# Shaping a minibinder against a uracil-DNA glycosylase-like protein

A site that mixes positive charge, polar loops and small nonpolar patches poses a chemical problem: a binder must fit an uneven surface while replacing the hydrogen bonds of the water it displaces. The target here is a uracil-DNA glycosylase-like domain-containing protein from Methanospirillum, and its partner is a helical minibinder of 66 residues.

Target sequence: MHKCGLSPLLSSDCRVLILGSYPSVLSIKAGEYYAHPRNMFWKIMEIILNIPHNQTYTTRISLLLNHGIGLWDVYAACSREKSADAHIKDPVPNELKTLILNHQDIRIIFLNGRAAEKGFRKFFPDISLQTIYLPSSSPAHAVHLEEKIKRWREITKFL

Starting binder: MTLKEVLEVLDKALEAGDVEFLQYLADYAELLEAGDEEGLKSFDEYIAADGISKEEFKALFKKMSQ

Backbone model:
């Protein structure tokens, strides 16, 4: 099955864009950003912005947008069903340049994880906005929420 | 798998457009860079939850590193 990523979520006065690489299977199924129960994103937002991670998704998004934070991913590319004869994958980046042109208040892009960083540099070298790499919120990381919080708190400096 | 080996395969996954494999390699590279021993030990369980076995991941890594 050919599945596409999530639509961008941001207000017209968004100041900070957080850019991941591509949503997890659970996030695609739910239609929600960072839906994996062990993804640290929402826990981090609770700690740095007081957005309760146990609230409904709609409420968490509303609070996030009110802070001036938007969400998207580098890739629009959809996963393909496995096939013995079809191993070709064509990454389709999202139209990030168009998004930025339509949201002139965006000051900075935070790159959530190495995959997002690598994809951004490959597909969007012409975007001149400041970018900051953040260690991934991915559930793969068992580590030290405090260390991750130190890095992610930088977001609050640009709100 | 060493950090150097993972980063080389990560670049190949990027060029091939294998976005899902790219994400797993990037996670693994970050675990190595951070010294996240607990995350490294549980990595196989993490990828299995997304439907990729340890054996599939290693086979793809080996294939792409050639």
């Amino acid at each position: 099955m050919h599945k596409c990523g999530l639509s961008p979520l941001l207000s017209s006065d968004c100041r900070v864009l957080i850019l991941g690489s591509y949503p997890s299977v659970l996030s695609i199924k739910a239609g929600e950003y960072y839906a994996h129960p062990r993804n640290m994103f929402w826990k981090i937002m609770e700690i740095i912005l007081n957005i309760p991670h146990n609230q409904t998704y709609t409420t968490r998004i509303s609070l996030l947008l009110n802070h001036g934070i938007g969400l998207w991913d580098v890739y629009a590319a959809c996963s393909r069903e496995k096939s013995a004869d079809a191993h070709i994958k064509d990454p389709v980046p999202n139209e990030l340049k168009t998004l930025i042109l339509n949201h002139q208040d965006i000051r900075i892009i935070f790159l959530n994880g190495r995959a997002a960083e690598k994809g951004f540099r490959k597909f969007f070298p012409d975007i001149s906005l400041q970018t900051i790499y953040l260690p991934s919120s991915s559930p793969a990381h068992a580590v030290h929420l405090e260390e991750k919080i130190k890095r992610w708190r930088e977001i609050t400096k640009f709100l | 798998m060493t950090l150097k080996e993972v980063l080389e395969v990560l670049d190949k996954a990027l060029e091939a457009g294998d976005v899902e494999f790219l994400q797993y390699l990037a996670d693994y590279a970050e675990l190595l860079e951070a010294g996240d021993e607990e995350g490294l030990k549980s990595f196989d369980e993490y990828i299995a939850a997304d439907g990729i076995s340890k054996e599939e991941f290693k086979a793809l890594f080996k294939k792409m590193s050639q």

All structures and effects on binding described here are computed predictions, not measurements. Each candidate is built on and compared with the template, meaning the best design so far, and its edits carry forward only if it becomes the new template. Edits always refer to binder residues.

## 1. D11→N, L14→Q and L22→F

Bearing D11→N, L14→Q and L22→F, the binder is predicted to bind the target less strongly. In helix 1, position 11 trades its salt bridge with target K118 for a hydrogen bond. Q14 gains a hydrogen bond to that lysine's backbone but gives up the leucine's packing against target K122. In helix 2, F22 keeps target A115 and exchanges Y75 for K118. The cost cannot be assigned to any one edit, and the starting design remains the template.

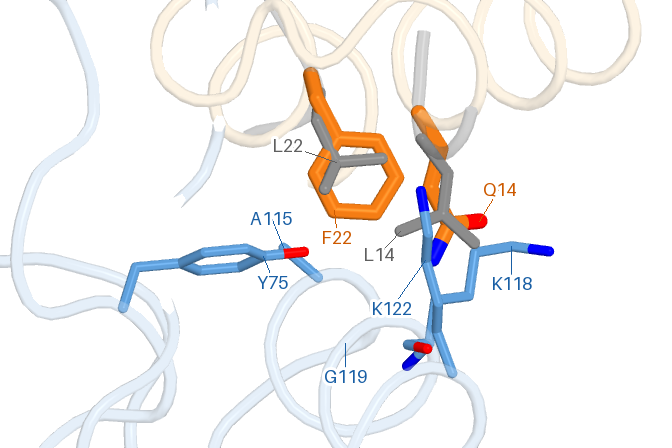
L14→Q and L22→F, with old side chains in gray, new ones in orange, and target Y75, A115, K118, G119 and K122 in blue. These views use one predicted model apiece and draw its polar contacts as dashes; the text follows the consensus of the predictions, so the two can differ.

## 2. Q23→N

Binding after Q23→N is predicted to be weaker. From helix 2, Q23 hydrogen-bonds to target S21 and the backbone of target Y22. Asparagine offers the same amide on a side chain one carbon shorter, so length may matter. The candidate cannot be placed reliably on the target, however, which leaves its contacts unknown. Glutamine stays.

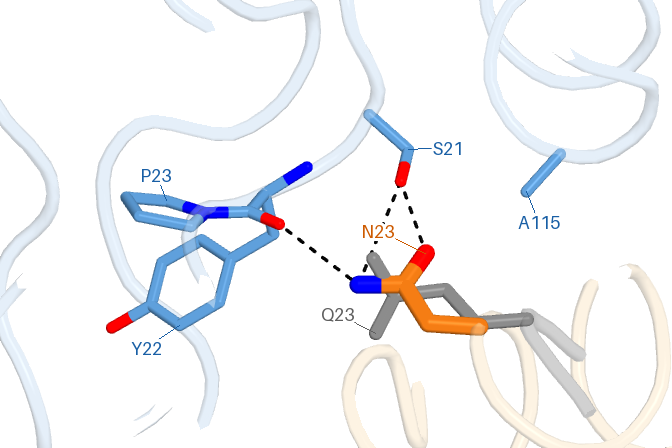
Q23→N beside target S21, Y22, P23 and A115.

## 3. D27→Y

If the binder is given D27→Y, it is expected to bind the target far better. The aspartate in helix 2 hydrogen-bonds to target S138. Tyrosine instead lies against target S138 and P139 and hydrogen-bonds to the P139 backbone. Aromatic rings pair well with proline, so the gain plausibly comes from covering this loop while retaining a polar link to it.

Nearby, binder E30 loses its hydrogen bond to target Y133 but gains one to S136, along with a salt bridge to K148. Binder Q23 also settles against target S21. This candidate becomes the template.

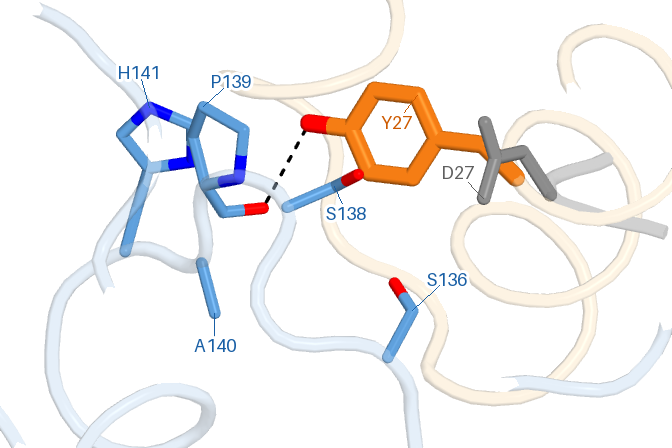
D27→Y with target S136, S138, P139, A140 and H141.

## 4. L7→A, D18→P and Y27→G

Put simply, L7→A, D18→P and Y27→G are predicted to make this binder stick much less tightly. In helix 1, L7 rests against target R114, whereas alanine only grazes target K118. Loop residue D18 has no lasting partner on the target, and proline merely brushes target I88. Glycine at 27 gives up the tyrosine's hold on target S138 and P139. Losing the ring is a likely contributor, though the grouped edits do not isolate it. None is kept.

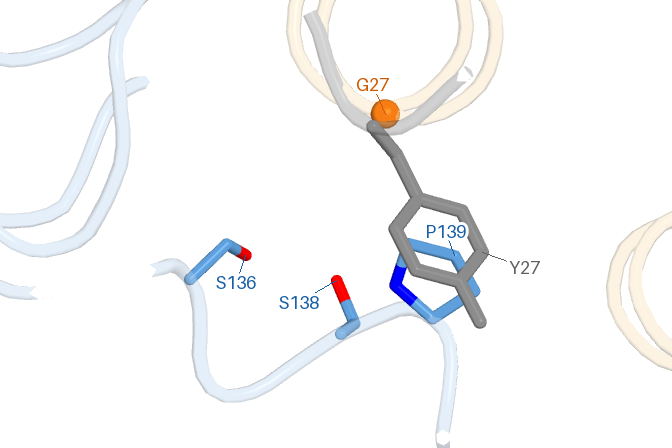
Y27→G next to target S136, S138 and P139.

## 5. E30→K, E45→K and L60→R

Bearing E30→K, E45→K and L60→R, the binder is predicted to bind far less strongly. E30 in helix 2 contacts target P135, hydrogen-bonds to S136 and pairs with K148. E45 in helix 3 lies just within reach of target R38, while L60 in helix 4 makes no consistent contact. The candidate has no dependable modelled arrangement, but repulsion is a reasonable inference, since both new lysines replace acids near positive target residues. The template stands.

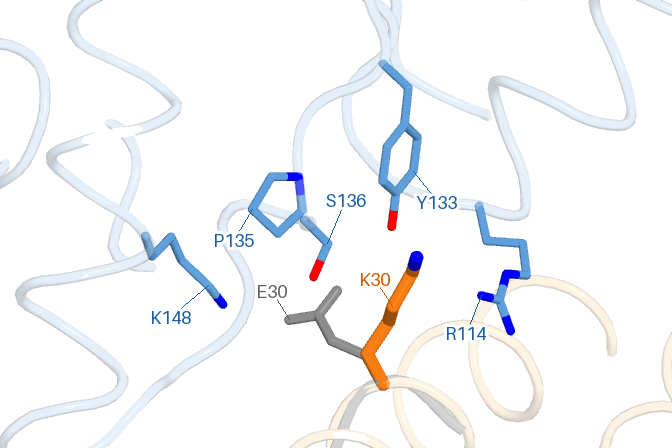
E30→K, with the candidate overlaid on the template's pose, near target R114, Y133, P135, S136 and K148.

## 6. Q23→N

Binding after Q23→N, now on the template containing Y27, is computed to be much weaker. N23 still hydrogen-bonds to target S21 and the Y22 backbone, but lacks the glutamine's close packing against them. Elsewhere, binder D36 loses its packing with target H141, as does binder Y46 with target S138. The shorter amide may reach its partners only at the expense of the wider fit, which would also suit candidate 2. The edit is dropped.

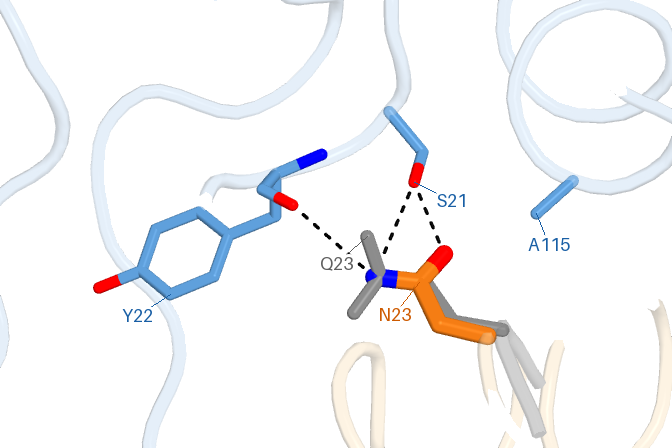
Q23→N with target S21, Y22 and A115.

## 7. G17→Q, E20→Y and D36→Y

If the binder is given G17→Q, E20→Y and D36→Y, it is expected to bind far worse. Loop residue G17 only skims target K89 and P91, and E20 in helix 2 skims target K3, Y22 and V25. Loop residue D36 is more involved, hydrogen-bonding to the side chain and backbone of target H141 and resting against H144. A bulky ring might disrupt that arrangement, but the candidate's placement is too uncertain to identify a cause. The template is unchanged.

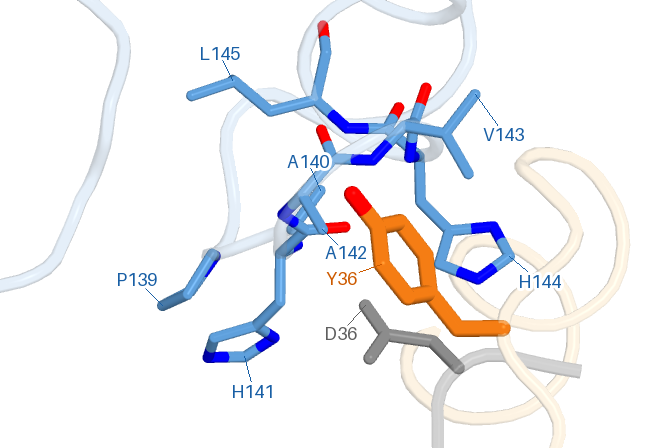
D36→Y, with the candidate superimposed on the template's pose, along target residues P139 to L145.

## 8. D11→N

Put simply, D11→N is predicted to leave this binder sticking about as tightly as before. The salt bridge from helix 1 to target K118 becomes a neutral hydrogen bond, so the charge seems dispensable while a polar contact remains. This hints that the loss in candidate 1 involves its other edits, although the template there differs. With no clear gain, D11 stays.

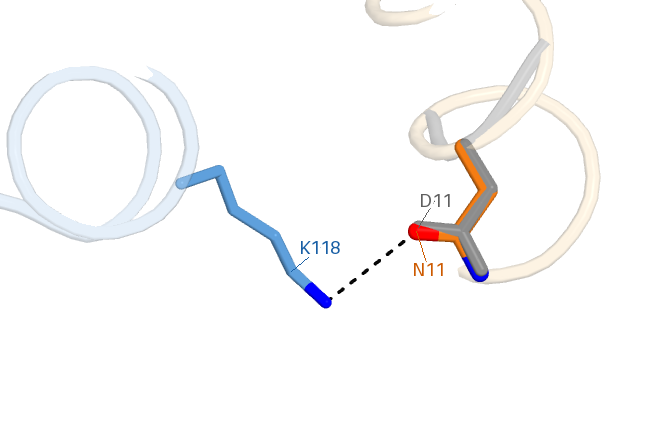
D11→N opposite target K118.

## 9. Y46→W

Bearing Y46→W, the binder is predicted to bind much less strongly. Y46 in helix 3 fits among target H36, R38, S138 and P139, and its backbone hydrogen-bonds to H36. The prediction offers no trustworthy placement for the tryptophan candidate. Its larger, differently shaped ring may not suit the space between these target loops. Tyrosine is retained.

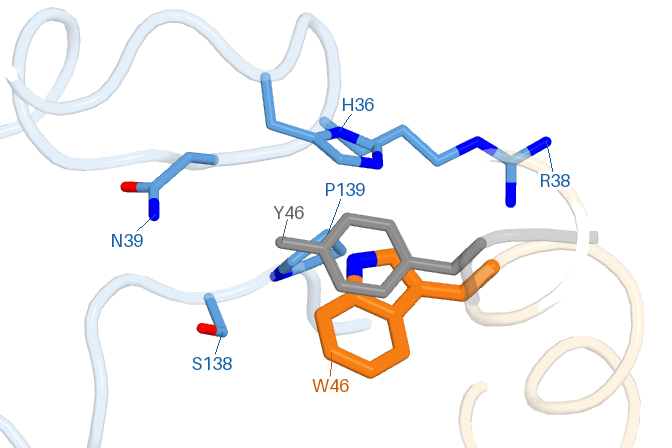
Y46→W among target H36, R38, N39, S138 and P139.

## 10. L22→N, L31→F and G39→S

Binding after L22→N, L31→F and G39→S is predicted to be far weaker. In helix 2, polar N22 keeps little of the leucine's contact with target A115, while F31 sits more fully against target P139 than L31 does. In helix 3, the backbone hydrogen bond from G39 to target H141 gives way to faint contacts from serine. Binder Q23 also loses its packing against target S21 and Y22. Any of the edits could contribute, and none carries forward.

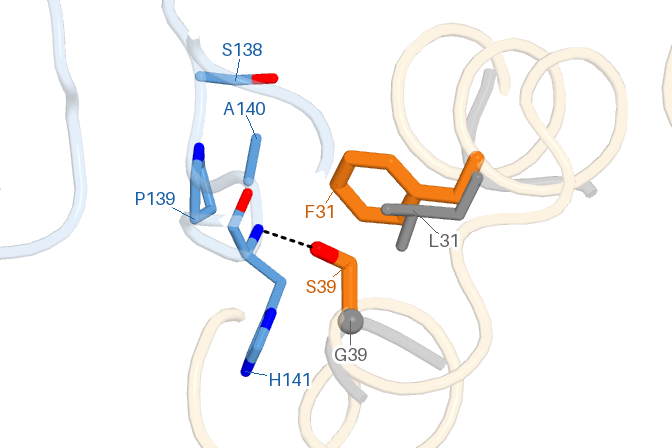
G39→S and L31→F around target S138, P139, A140 and H141.

## 11. Y46→A

If the binder is given Y46→A, it is expected to bind much worse. A methyl group is too small to span target H36, R38, S138 and P139 as tyrosine does, although the new contacts cannot be modelled with confidence. Since tryptophan also fares badly, this helix 3 position appears to need a particular size and shape. The template keeps Y46.

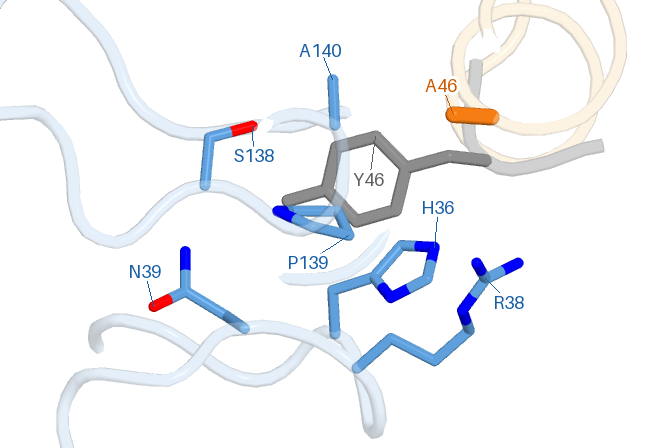
Y46→A with target H36, R38, N39, S138, P139 and A140.

## 12. L14→Q, L22→F and Y27→D

Put simply, L14→Q, L22→F and Y27→D are predicted to make this binder stick far less tightly. Q14 gains a hydrogen bond to the backbone of target K118 but loses the one from its own backbone to target K122. F22 adds contact with target K118. D27 hydrogen-bonds to target S136 and S138 but lets go of P139, and binder E30 loses its salt bridge to target K148. Reversing the edit from candidate 3 probably accounts for part of the loss. All three edits are discarded.

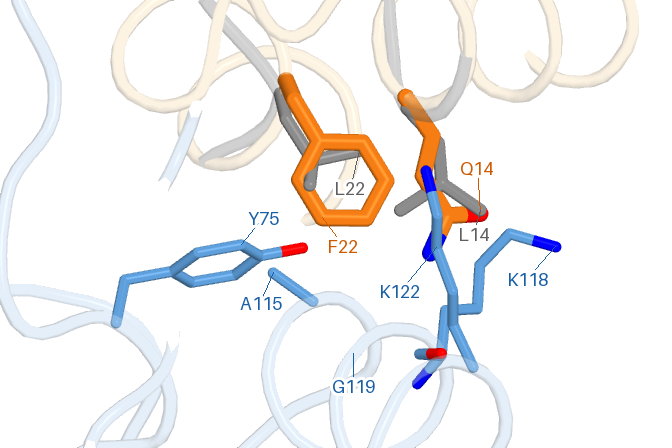
L14→Q and L22→F beside target Y75, A115, K118, G119 and K122.

## 13. L31→F

Bearing L31→F alone, the binder is computed to bind far less strongly. Leucine scarcely reaches target P139, whereas phenylalanine lies against both P139 and A140. Yet neighbouring hydrogen bonds disappear: binder Y27 to the target P139 backbone, binder E30 to the target S136 side chain, and binder D36 to the target H141 side chain. The added bulk seems to unsettle contacts worth more than the new packing. Leucine stays.

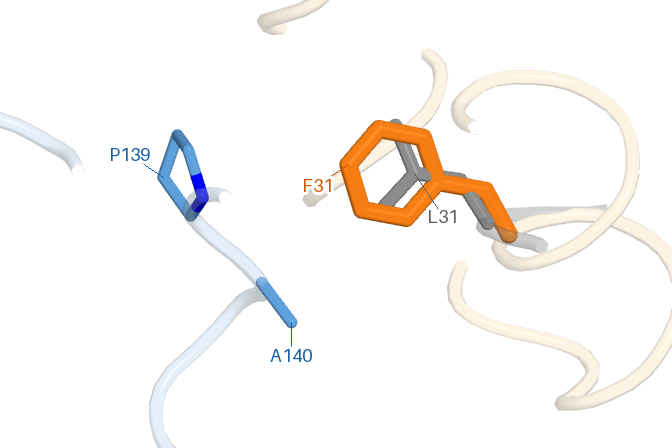
L31→F next to target P139 and A140.

## 14. A16→Y

Binding after A16→Y is predicted to be weaker. At the end of helix 1, alanine lightly touches target K89, and the much larger tyrosine makes only glancing contact with I88 and K89. Binder V19 gains target C78, while binder Q23 loses its packing against target S21. These small shifts do not clearly explain the result. The edit is not kept.

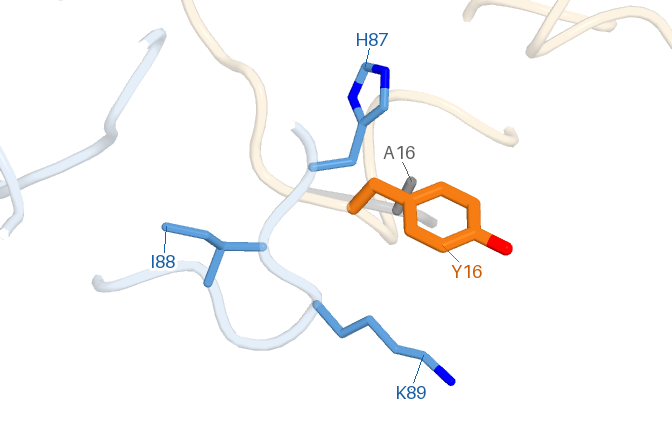
A16→Y near target H87, I88 and K89.

## 15. A16→G, E38→D and S42→Q

If the binder is given A16→G, E38→D and S42→Q, it is expected to bind worse. Position 16 remains marginal to the interface. In helix 3, D38 preserves contact with target H141, and Q42 turns the serine's slight contacts with target R38 and H141 into hydrogen bonds. However, packing is lost between binder L14 and target K122, and between binder Q23 and target S21. Those losses, or glycine's tendency to loosen a helix, may outweigh the new bonds. The template stands.

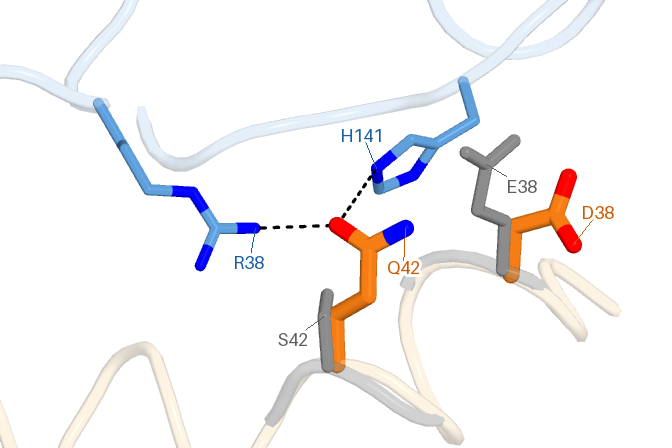
S42→Q and E38→D with target R38 and H141.

## 16. L14→F, V19→I and E20→R

Put simply, L14→F, V19→I and E20→R are predicted to make this binder stick more tightly. F14 covers target G119 as well as K118 and K122, though its backbone hydrogen bond to K122 is gone. In helix 2, I19 keeps target Y75 and exchanges Y22 for nonpolar I88 and P91. Where E20 hardly engages, R20 lies along target Y22 and S24 and hydrogen-bonds to the P23 backbone.

The backbone of binder G35 also gains a hydrogen bond to target H144, while binder Q23 and A26 lose some packing. The larger side chains plausibly fill out this end of the interface, but their separate shares are unknown. This candidate becomes the template.

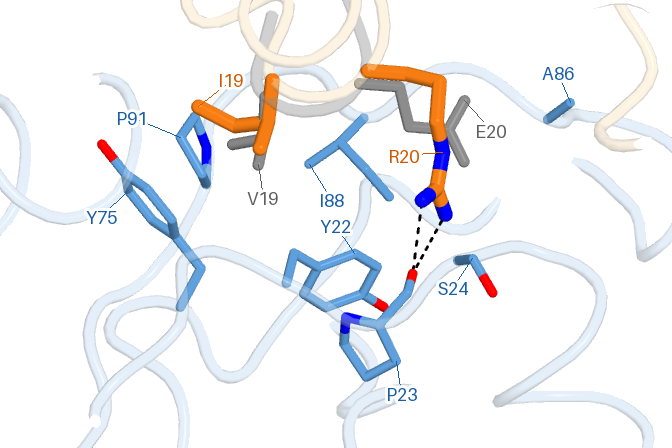
E20→R and V19→I among target Y22, P23, S24, Y75, I88 and P91.

## The resulting design

Candidate 16 is the best overall. It carries L14→F, V19→I, E20→R and D27→Y, has a confidently modelled interface, and is predicted to bind far better than the starting design.

Final binder: MTLKEVLEVLDKAFEAGDIRFLQYLAYYAELLEAGDEEGLKSFDEYIAADGISKEEFKALFKKMSQ

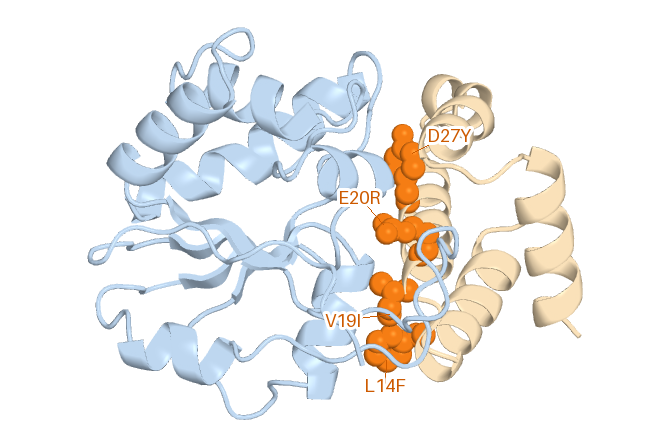
The whole final complex, with the target in pale blue, the binder in pale orange, and side chains that differ from the start as orange spheres.

## What this target wants from a binder

The predictions favor a close fit around the target loop from P135 to H141. On the binder, that means tyrosine at 27 against target P139, and tyrosine at 46 linking that proline to target H36 and R38. Binder position 23 favors the longer amide of glutamine for target S21 and Y22.

Grouped edits give less direct support for acids at binder 30 and 36, facing target K148 and H141 respectively, and for leucine at 22. They also favor the combination of an aromatic residue at 14, isoleucine at 19 and arginine at 20. Binder position 11 accepts either an acid or an amide.

The predictions argue against shortening binder Q23, shrinking or enlarging Y46, removing the Y27 ring, adding aromatic bulk at 16 or 31, and probably placing positive charge at 30. An added contact is no guarantee of better predicted binding, especially when neighbouring hydrogen bonds or packing are lost with it.